This site asks a binder to meet several kinds of chemistry at once. Nonpolar side chains on the target's strands lie beside polar loops and charges of both signs, and covering a polar group costs energy unless a new partner replaces its water. The target is a leucine-rich repeat protein from Perkinsela sp. CCAP 1560/4, possibly just one domain of it, and the binder is a nanobody.

Target sequence: MFLVIACTIATVAGISGADDQQQIQTHCQRECMRKTVNERSAECLQLSSRRVNISDSNCCDWIGVTCLNQLILGIMWDGGTSVKIQSLAWLPASLVVVKIPGKWIRTNLETRLLPKKLRYVNFSRCGLYGPLELRDLPVALEELQLCKNNFTGEIRLTSLPPRMRIIDLERNEITRAFVSNDRLPGSLEKVDLFSTNGPRLVCLDEEEADRRIHLDKLYPKPRVY

Starting nanobody: EVQLQASGGGFVQPGGSLRLSCAASGYLNSNYNVGWFRQAPGKEREFVSAIIVIIIILTYYADSVKGRFTISRDNSKNTVYLQMNSLRAEDTATYYCAPLRSSRYLQSAESYNYWGQGTQVTVSS

Computed backbone of the complex, before any changes:
């Protein structure tokens, strides 16, 4: 997609060889991050890290960003970090962990565009909407936190990543969830689907849905005393 | 201020094994982001391995030690270990561990501070 175009542009600019491969990766990473956050946020994240030259910015110096070999592994921007996210479609390909709960991003989520190395995702309270395709989740994904968004339509729990442990879709607008117990990964610990007008389960194998799939709060309403 | 202290070094024959320990000399809180570095005489300090907890546990190794060294941690003892197997003469160095100071380059010594004294590992027949 656009990352491929950006890498091609860097190649045309005369980057070659082994050191040039690293320069292409970091250039593409920088462009991905510039599309992920707005310009003002990029400046603030870098200034807070005491970097003085924004044009030579390595995003590895940004607050909340963790790198190895100059490639981004983790992005953690929670309530204490002021950042405006423009897009979730341009997250850098090296990313393993992303946690940005409560960031105002009012968009649909194209799961097939998520970095393939992701193991942890938290986009809770991000104003995400539209359909959610779980079969296109990154193959290495272990935990997906998407609570308090506006996802709609139907979801399918029949092709989850093989190491998936936790899926939190609490308080969304999903209407139906298709499940087949024999297709749930052995690693699965919990799928939380609770909402006020909760989804209906459709059990494709004609058995009761596995108990790891939660439709109700397990916790009773507070009593008035 | 807290320093991490590396221990467990010693003399070993080529092909042998050692386990290094990394423990705080004061209080070290729950982050547990620790890097191992080594420095041979006349050379610059170089990255060996890191264990990073960013919600999940990630482990990283320099190419020269992959497959031979294993980094791990014991949360109950607040200690990070470096298991070194199949040791070679070129592994001879002073080994240091340090906490990650900031979210920068995990392999750069500048990303770490509060260096301790280190522990000597000598691989010789």
């Amino acid at each position: 997609m656009f990352l491929v175009i950006a890498c091609t542009i860097a190649t045309v600019a005369g980057i070659s060889g082994a050191d040039d491969q690293q320069q292409i990766q970091t250039h593409c990473q920088r462009e991905c991050m510039r599309k992920t956050v707005n310009e003002r946020s990029a400046e603030c994240l870098q200034l807070s890290s005491r970097r003085v030259n924004i044009s030579d910015s390595n995003c590895c110096d940004w607050i909340g960003v963790t790198c190895l070999n100059q490639l981004i592994l983790g992005i953690m921007w929670d309530g204490g970090t002021s950042v405006k996210i423009q897009s979730l479609a341009w997250l850098p390909a090296s990313l393993v962990v992303v946690k940005i709960p409560g960031k105002w991003i009012r968009t649909n989520l194209e799961t097939r565009l998520l970095p393939k190395k992701l193991r942890y995702v938290n986009f809770s309270r991000c104003g995400l909407y539209g359909p959610l395709e779980l079969r296109d989740l990154p193959v290495a994904l272990e935990e997906l936190q998407l609570c308090k968004n506006n996802f709609t339509g139907e979801i399918r729990l029949t092709s989850l990543p093989p190491r998936m442990r936790i899926i939190d879709l609490e308080r969304n607008e999903i209407t139906r969830a298709f499940v087949s117990n024999d297709r749930l990964p052995g690693s699965l610990e919990k799928v939380d689907l609770f909402s006020t007008n909760g989804p209906r389960l459709v059990c494709l194998d004609e058995e009761e849905a596995d108990r790891r799939i939660h439709l109700d709060k397990l916790y009773p309403k507070p009593r008035v005393y | 201020e807290v320093q991490l202290q590396a221990s467990g070094g010693g003399f070993v024959q080529p092909g042998g094994s050692l386990r290094l320990s990394c423990a705080a000399s004061g209080y070290l809180n729950s982050n547990y982001n620790v890097g191992w570095f080594r420095q041979a005489p006349g050379k610059e300090r170089e990255f060996v391995s890191a264990i990073i907890v960013i919600i999940i546990i990630l482990t990283y190794y320099a190419d020269s030690v992959k497959g031979r060294f294993t980094i791990s941690r014991d949360n109950s003892k607040n200690t990070v270990y470096l298991q070194m197997n199949s040791l070679r003469a070129e592994d001879t160095a002073t080994y240091y561990c340090a906490p990650l100071r900031s979210s920068r380059y995990l392999q750069s010594a500048e990303s770490y501070n509060y260096w301790g004294q280190g522990t000597q590992v000598t691989v010789s027949s």

All structures and outcomes here are computed, not measured in a laboratory. Numbering is sequential along each chain rather than by an antibody scheme. Every change is in the binder, and each variant is compared with the working design, the best so far.

Initially, the binder's CDR2 loop (Ile54, Ile55, Ile56, Leu58) covers target Met76, Val96, Val97, Lys99, Arg119 and Tyr120. Its CDR3 loop lies along target residues 67–70 and reaches Asp61, while framework Tyr60 touches target Leu68.

## Variant 1

Problem: What does Ile56→Met + Arg104→Pro + Leu106→Phe do?

Solution: It is a much poorer predicted binder, with no reliable pose. Arg104 originally forms a salt bridge with target Asp61 and a backbone hydrogen bond with Cys67. Proline lacks both the charge and a backbone NH, but disturbed packing at 56 (against target Val97 and Arg119) or 106 (against Leu68) could also be responsible.

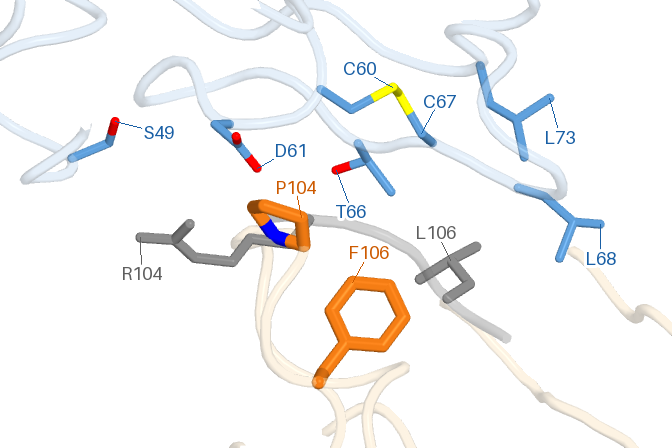
Arg104→Pro + Leu106→Phe overlaid on the earlier pose near target Asp61, Cys67 and Leu68, with old side chains gray, new ones orange and target residues blue. Only one of the repeated predictions is pictured each time, with dashes for its possible hydrogen bonds; the text follows the consensus of the predictions, so the two can differ.

## Variant 2

Problem: How does Ile57→Glu + Arg104→Leu + Gln107→Tyr fare?

Solution: Predicted binding is essentially unchanged, and the starting design stays. Position 57 only grazes target Arg119 either way. Leu104 gives up the salt bridge, while Tyr107 adds target Leu68 to its Asn69 contact. Either the bridge is dispensable or the new packing offsets its loss.

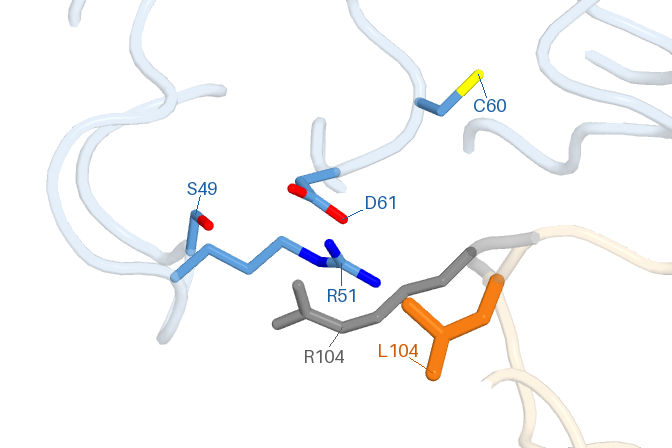
Arg104→Leu near target Arg51, Cys60 and Asp61.

## Variant 3

Problem: What follows from Leu58→Lys + Leu106→Val + Gln107→Ala?

Solution: The set is computed to be strongly unfavorable, and the model cannot place the binder confidently. A charge replaces the leucine against target Val96, and shorter side chains replace those against Leu68 and Asn69. Lost packing is plausible, though no change is isolated.

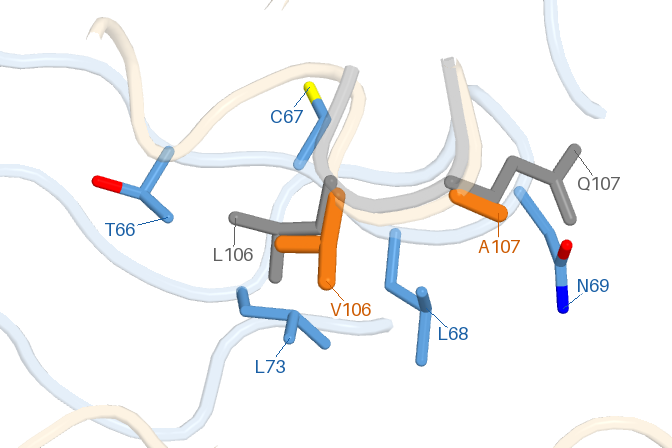
Leu106→Val + Gln107→Ala overlaid on the earlier pose near target Leu68 and Asn69.

## Variant 4

Problem: Does Ile56→Leu, in CDR2, make a difference?

Solution: It is predicted to stabilize the complex and gives the new working design. Leu56 keeps target Val97 and Arg119 and adds Tyr120, perhaps because branching farther from the backbone helps it reach the ring. Elsewhere, binder Ile54 gains target Thr66, Ser103 gains a backbone hydrogen bond with Asn69, and Arg104 packs against Gln70.

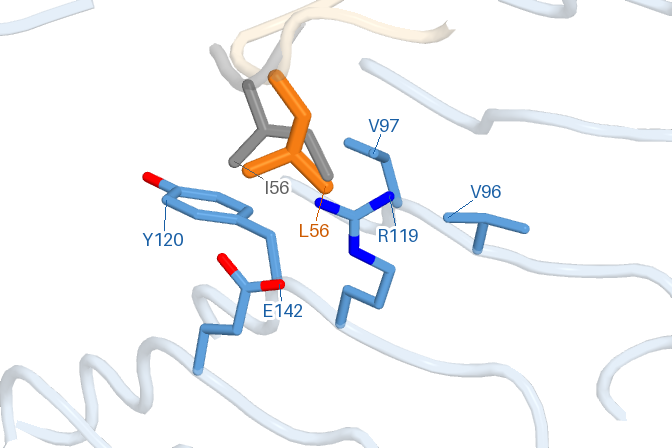
Ile56→Leu beside target Val97, Arg119 and Tyr120.

## Variant 5

Problem: What is the effect of Ile55→Glu + Leu56→Lys + Tyr105→Ile?

Solution: It is predicted to destabilize the complex greatly, leaving no dependable pose. Two charges replace nonpolar side chains that cover target Val97 and Tyr120, with lysine probably near Arg119. Isoleucine also cannot make Tyr105's hydrogen bond to target Gln70. Any of these could contribute.

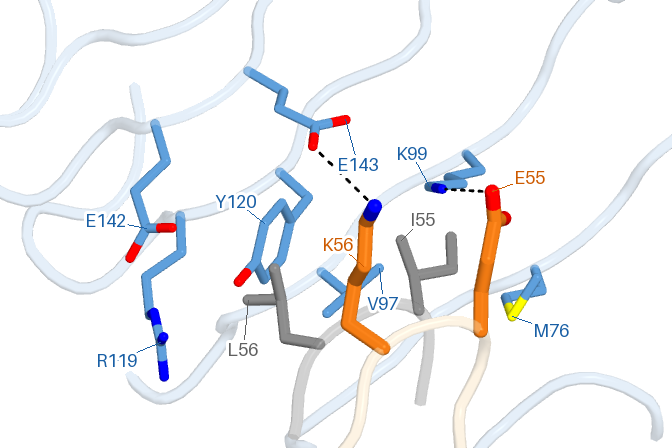
Ile55→Glu + Leu56→Lys near target Lys99, Arg119 and Tyr120.

## Variant 6

Problem: How does Ile55→Ser + Tyr105→Asn compare?

Solution: This is a far poorer predicted binder. Ser55 hydrogen-bonds to target Lys99 and keeps Tyr120, but loses Met76 and Val97. Asn105 leaves target Gln70 for Asn69, bonding to its backbone. The binder shifts, and in this setting the new bonds apparently do not repay the lost contacts.

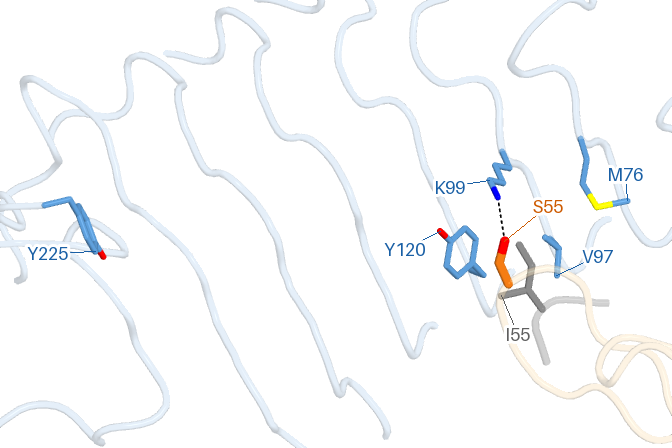
Ile55→Ser near target Met76, Lys99 and Tyr120.

## Variant 7

Problem: What happens with Leu56→Ile + Tyr105→Phe + Leu106→Phe?

Solution: The combination is computed to be highly unfavorable. Ile56 loses target Tyr120, undoing the earlier gain. Phe105, lacking a hydroxyl, loses the hydrogen bond to target Gln70. Phe106 still touches Leu68, but the backbone bond from 106 to Asn69 disappears, as do binder Ser103's bonds to Cys67 and Asn69. Both loops probably pay a price.

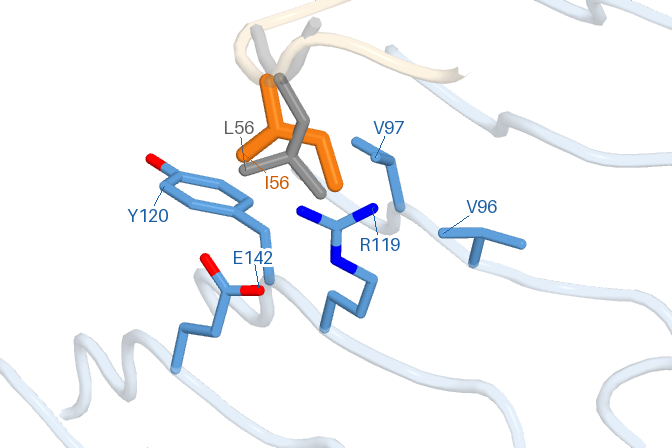
Leu56→Ile beside target Val97, Arg119 and Tyr120.

## Variant 8

Problem: Within CDR2, what does Ile54→Leu + Ile55→Ser do?

Solution: It is a poorer predicted binder. Leu54 keeps target Thr66, Met76 and Val97, but Ser55 retains only Tyr120. The pose moves, and binder Leu56 loses Val97. Thinner nonpolar packing may explain the cost in this design.

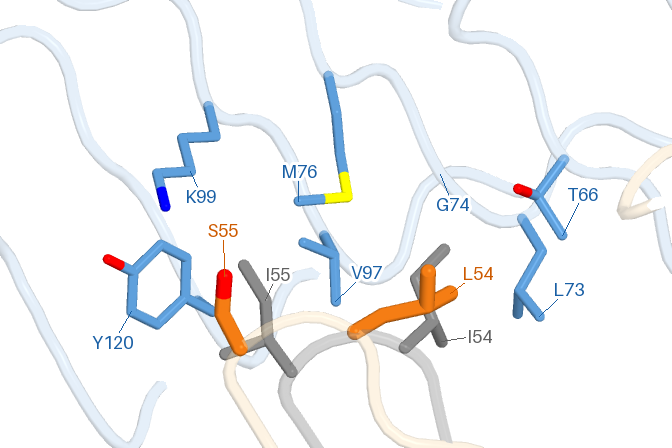
Ile54→Leu + Ile55→Ser near target Met76, Val97 and Tyr120.

## Variant 9

Problem: What does Arg104→Gly, in CDR3, do alone?

Solution: It is predicted to destabilize the complex. The salt bridge to target Asp61 goes, and backbone bonds with Cys67, Asn69 and Gln70 become bonds with Cys60, Val65 and Cys67. As the binder shifts, its Ile55 loses target Met76 and Val97. Glycine seems to permit a different seating that the surrounding side chains fit less well.

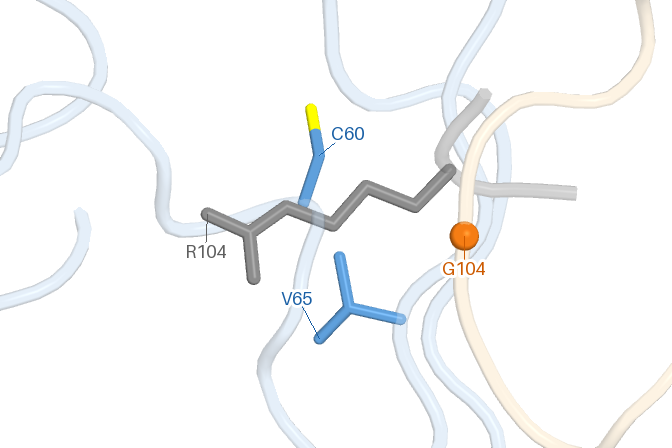
Arg104→Gly near target Cys60 and Val65, with the old binder overlaid on the new pose.

## Variant 10

Problem: What results from Ser103→Leu + Arg104→Glu?

Solution: The pair is computed to be very unfavorable. Leu103 touches target Thr66 but loses serine's hydrogen bonds to Cys67 and Asn69. Glu104 puts a negative charge beside target Asp61, so repulsion likely adds to the cost.

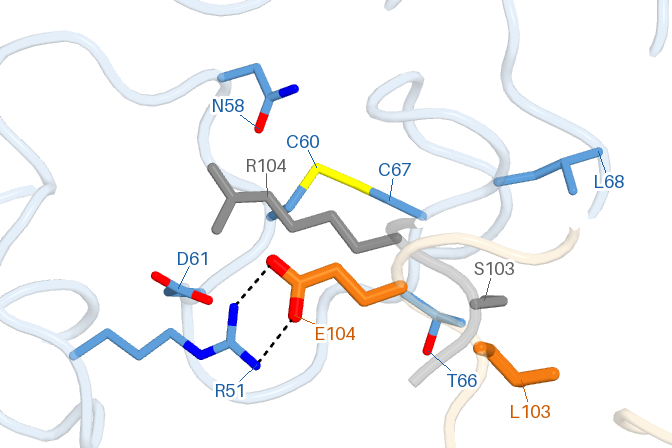
Ser103→Leu + Arg104→Glu near target Asp61, Thr66 and Cys67.

## Variant 11

Problem: How does Leu106→Phe + Gln107→Asn perform?

Solution: It is a much poorer predicted binder. Phe106 spreads over target Thr66, Cys67, Leu68 and Leu73, while Asn107 keeps a hydrogen bond to Asn69 and adds Leu68. However, binder residues 103 and 106 lose their bonds to the target backbone or Asn69. The bulkier ring may displace the loop, so broader contact need not mean better fit.

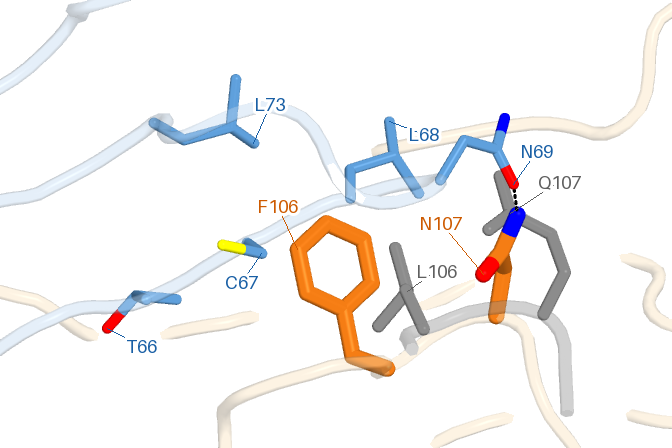
Leu106→Phe + Gln107→Asn near target Leu68, Asn69 and Leu73, with the old binder overlaid on the new pose.

## Variant 12

Problem: What comes of Ile52→Val + Ile55→Val + Leu56→Lys?

Solution: It is predicted to destabilize the complex severely, and no convincing pose emerges. Ile52 only brushes target Leu68, and valine at 55 is smaller but still nonpolar. Lys56 is the likeliest cause, though untested alone, because it puts a positive charge where leucine meets target Val97 and Arg119.

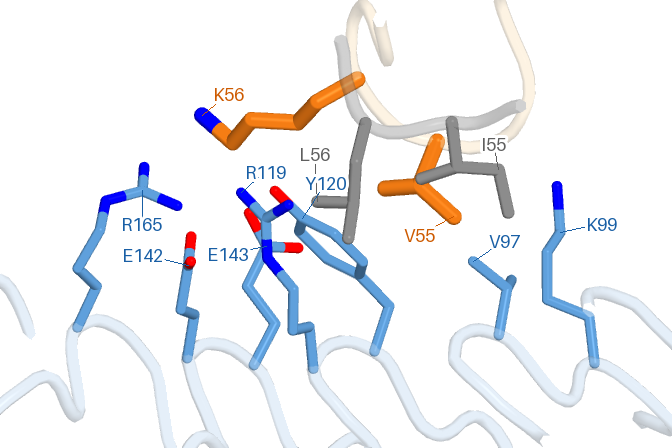
Ile55→Val + Leu56→Lys near target Val97, Arg119 and Tyr120.

## Variant 13

Problem: What does Ile54→Met + Arg104→Gly + Tyr105→Asn produce?

Solution: It is a better predicted binder and becomes the working design. The pose shifts, and flexible Met54 trades target Thr66 for Leu73 and Gly74 while keeping Met76 and Val97. Gly104 again bonds with the backbone of target Cys60, Val65 and Cys67. Asn105 bonds to the backbone of Asn69 and Gln70, partners that position 104 has released. Since Gly104 is unfavorable alone, its benefit, if any, seems to depend on these companions.

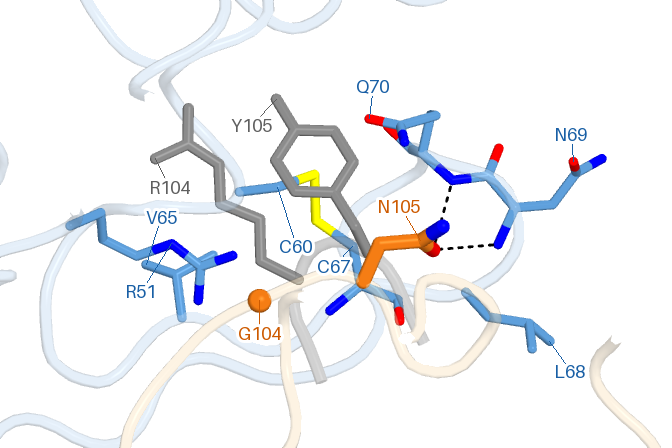
Arg104→Gly + Tyr105→Asn near target Cys67, Asn69 and Gln70, with the old binder overlaid on the new pose.

## Variant 14

Problem: What is the effect of Ile55→Ser + Leu100→Phe?

Solution: The pair is computed to be favorable and is carried forward. In CDR3, Phe100 rests against target Thr66, which leucine hardly reaches. Ser55 gives up target Met76 and Lys99, keeping Tyr120. The ring may supply the gain, and the shifted pose may rely less on position 55, but the contacts do not explain why serine now fares differently.

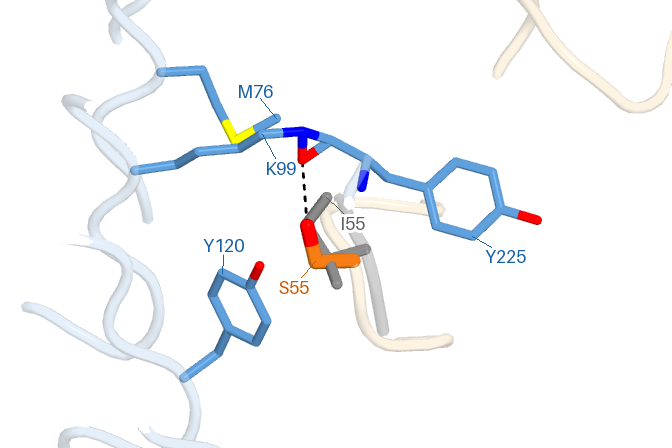
Ile55→Ser near target Met76, Lys99 and Tyr120.

## The resulting design

Variant 14 is the best overall, a far better predicted binder than the start, with a confidently modelled interface. It carries Ile54→Met + Ile55→Ser + Ile56→Leu + Leu100→Phe + Arg104→Gly + Tyr105→Asn.

Final nanobody: EVQLQASGGGFVQPGGSLRLSCAASGYLNSNYNVGWFRQAPGKEREFVSAIIVMSLILTYYADSVKGRFTISRDNSKNTVYLQMNSLRAEDTATYYCAPFRSSGNLQSAESYNYWGQGTQVTVSS

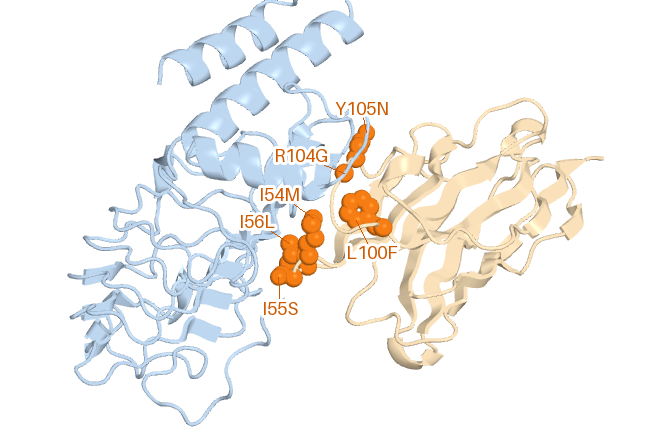
The final complex, with the target pale blue, the binder pale orange and side chains that differ from the start as orange spheres.

## What this target wants

In CDR2, the predictions favor nonpolar side chains: Met54 over target Leu73, Gly74, Met76 and Val97, and Leu56 against Arg119 and Tyr120. Leu56 is the only improvement isolated by a single change. Position 55 accepts serine, but only in the final context. Framework Tyr60 covers target Leu68 and Leu73.

In CDR3, they favor pairing with the target's backbone, using Gly104 together with a small polar Asn105, and no salt bridge to Asp61 is required. Around these, aromatic Phe100 covers target Thr66, Leu106 packs against Thr66 and Leu68, and Gln107 hydrogen-bonds to Asn69.

The predictions argue against charges at binder positions 55, 56 and 58, glutamate or proline at 104, and phenylalanine at 106, although each appears only alongside other changes. Above all, they favor judging neighboring changes together, because a side chain's value can depend on the pose.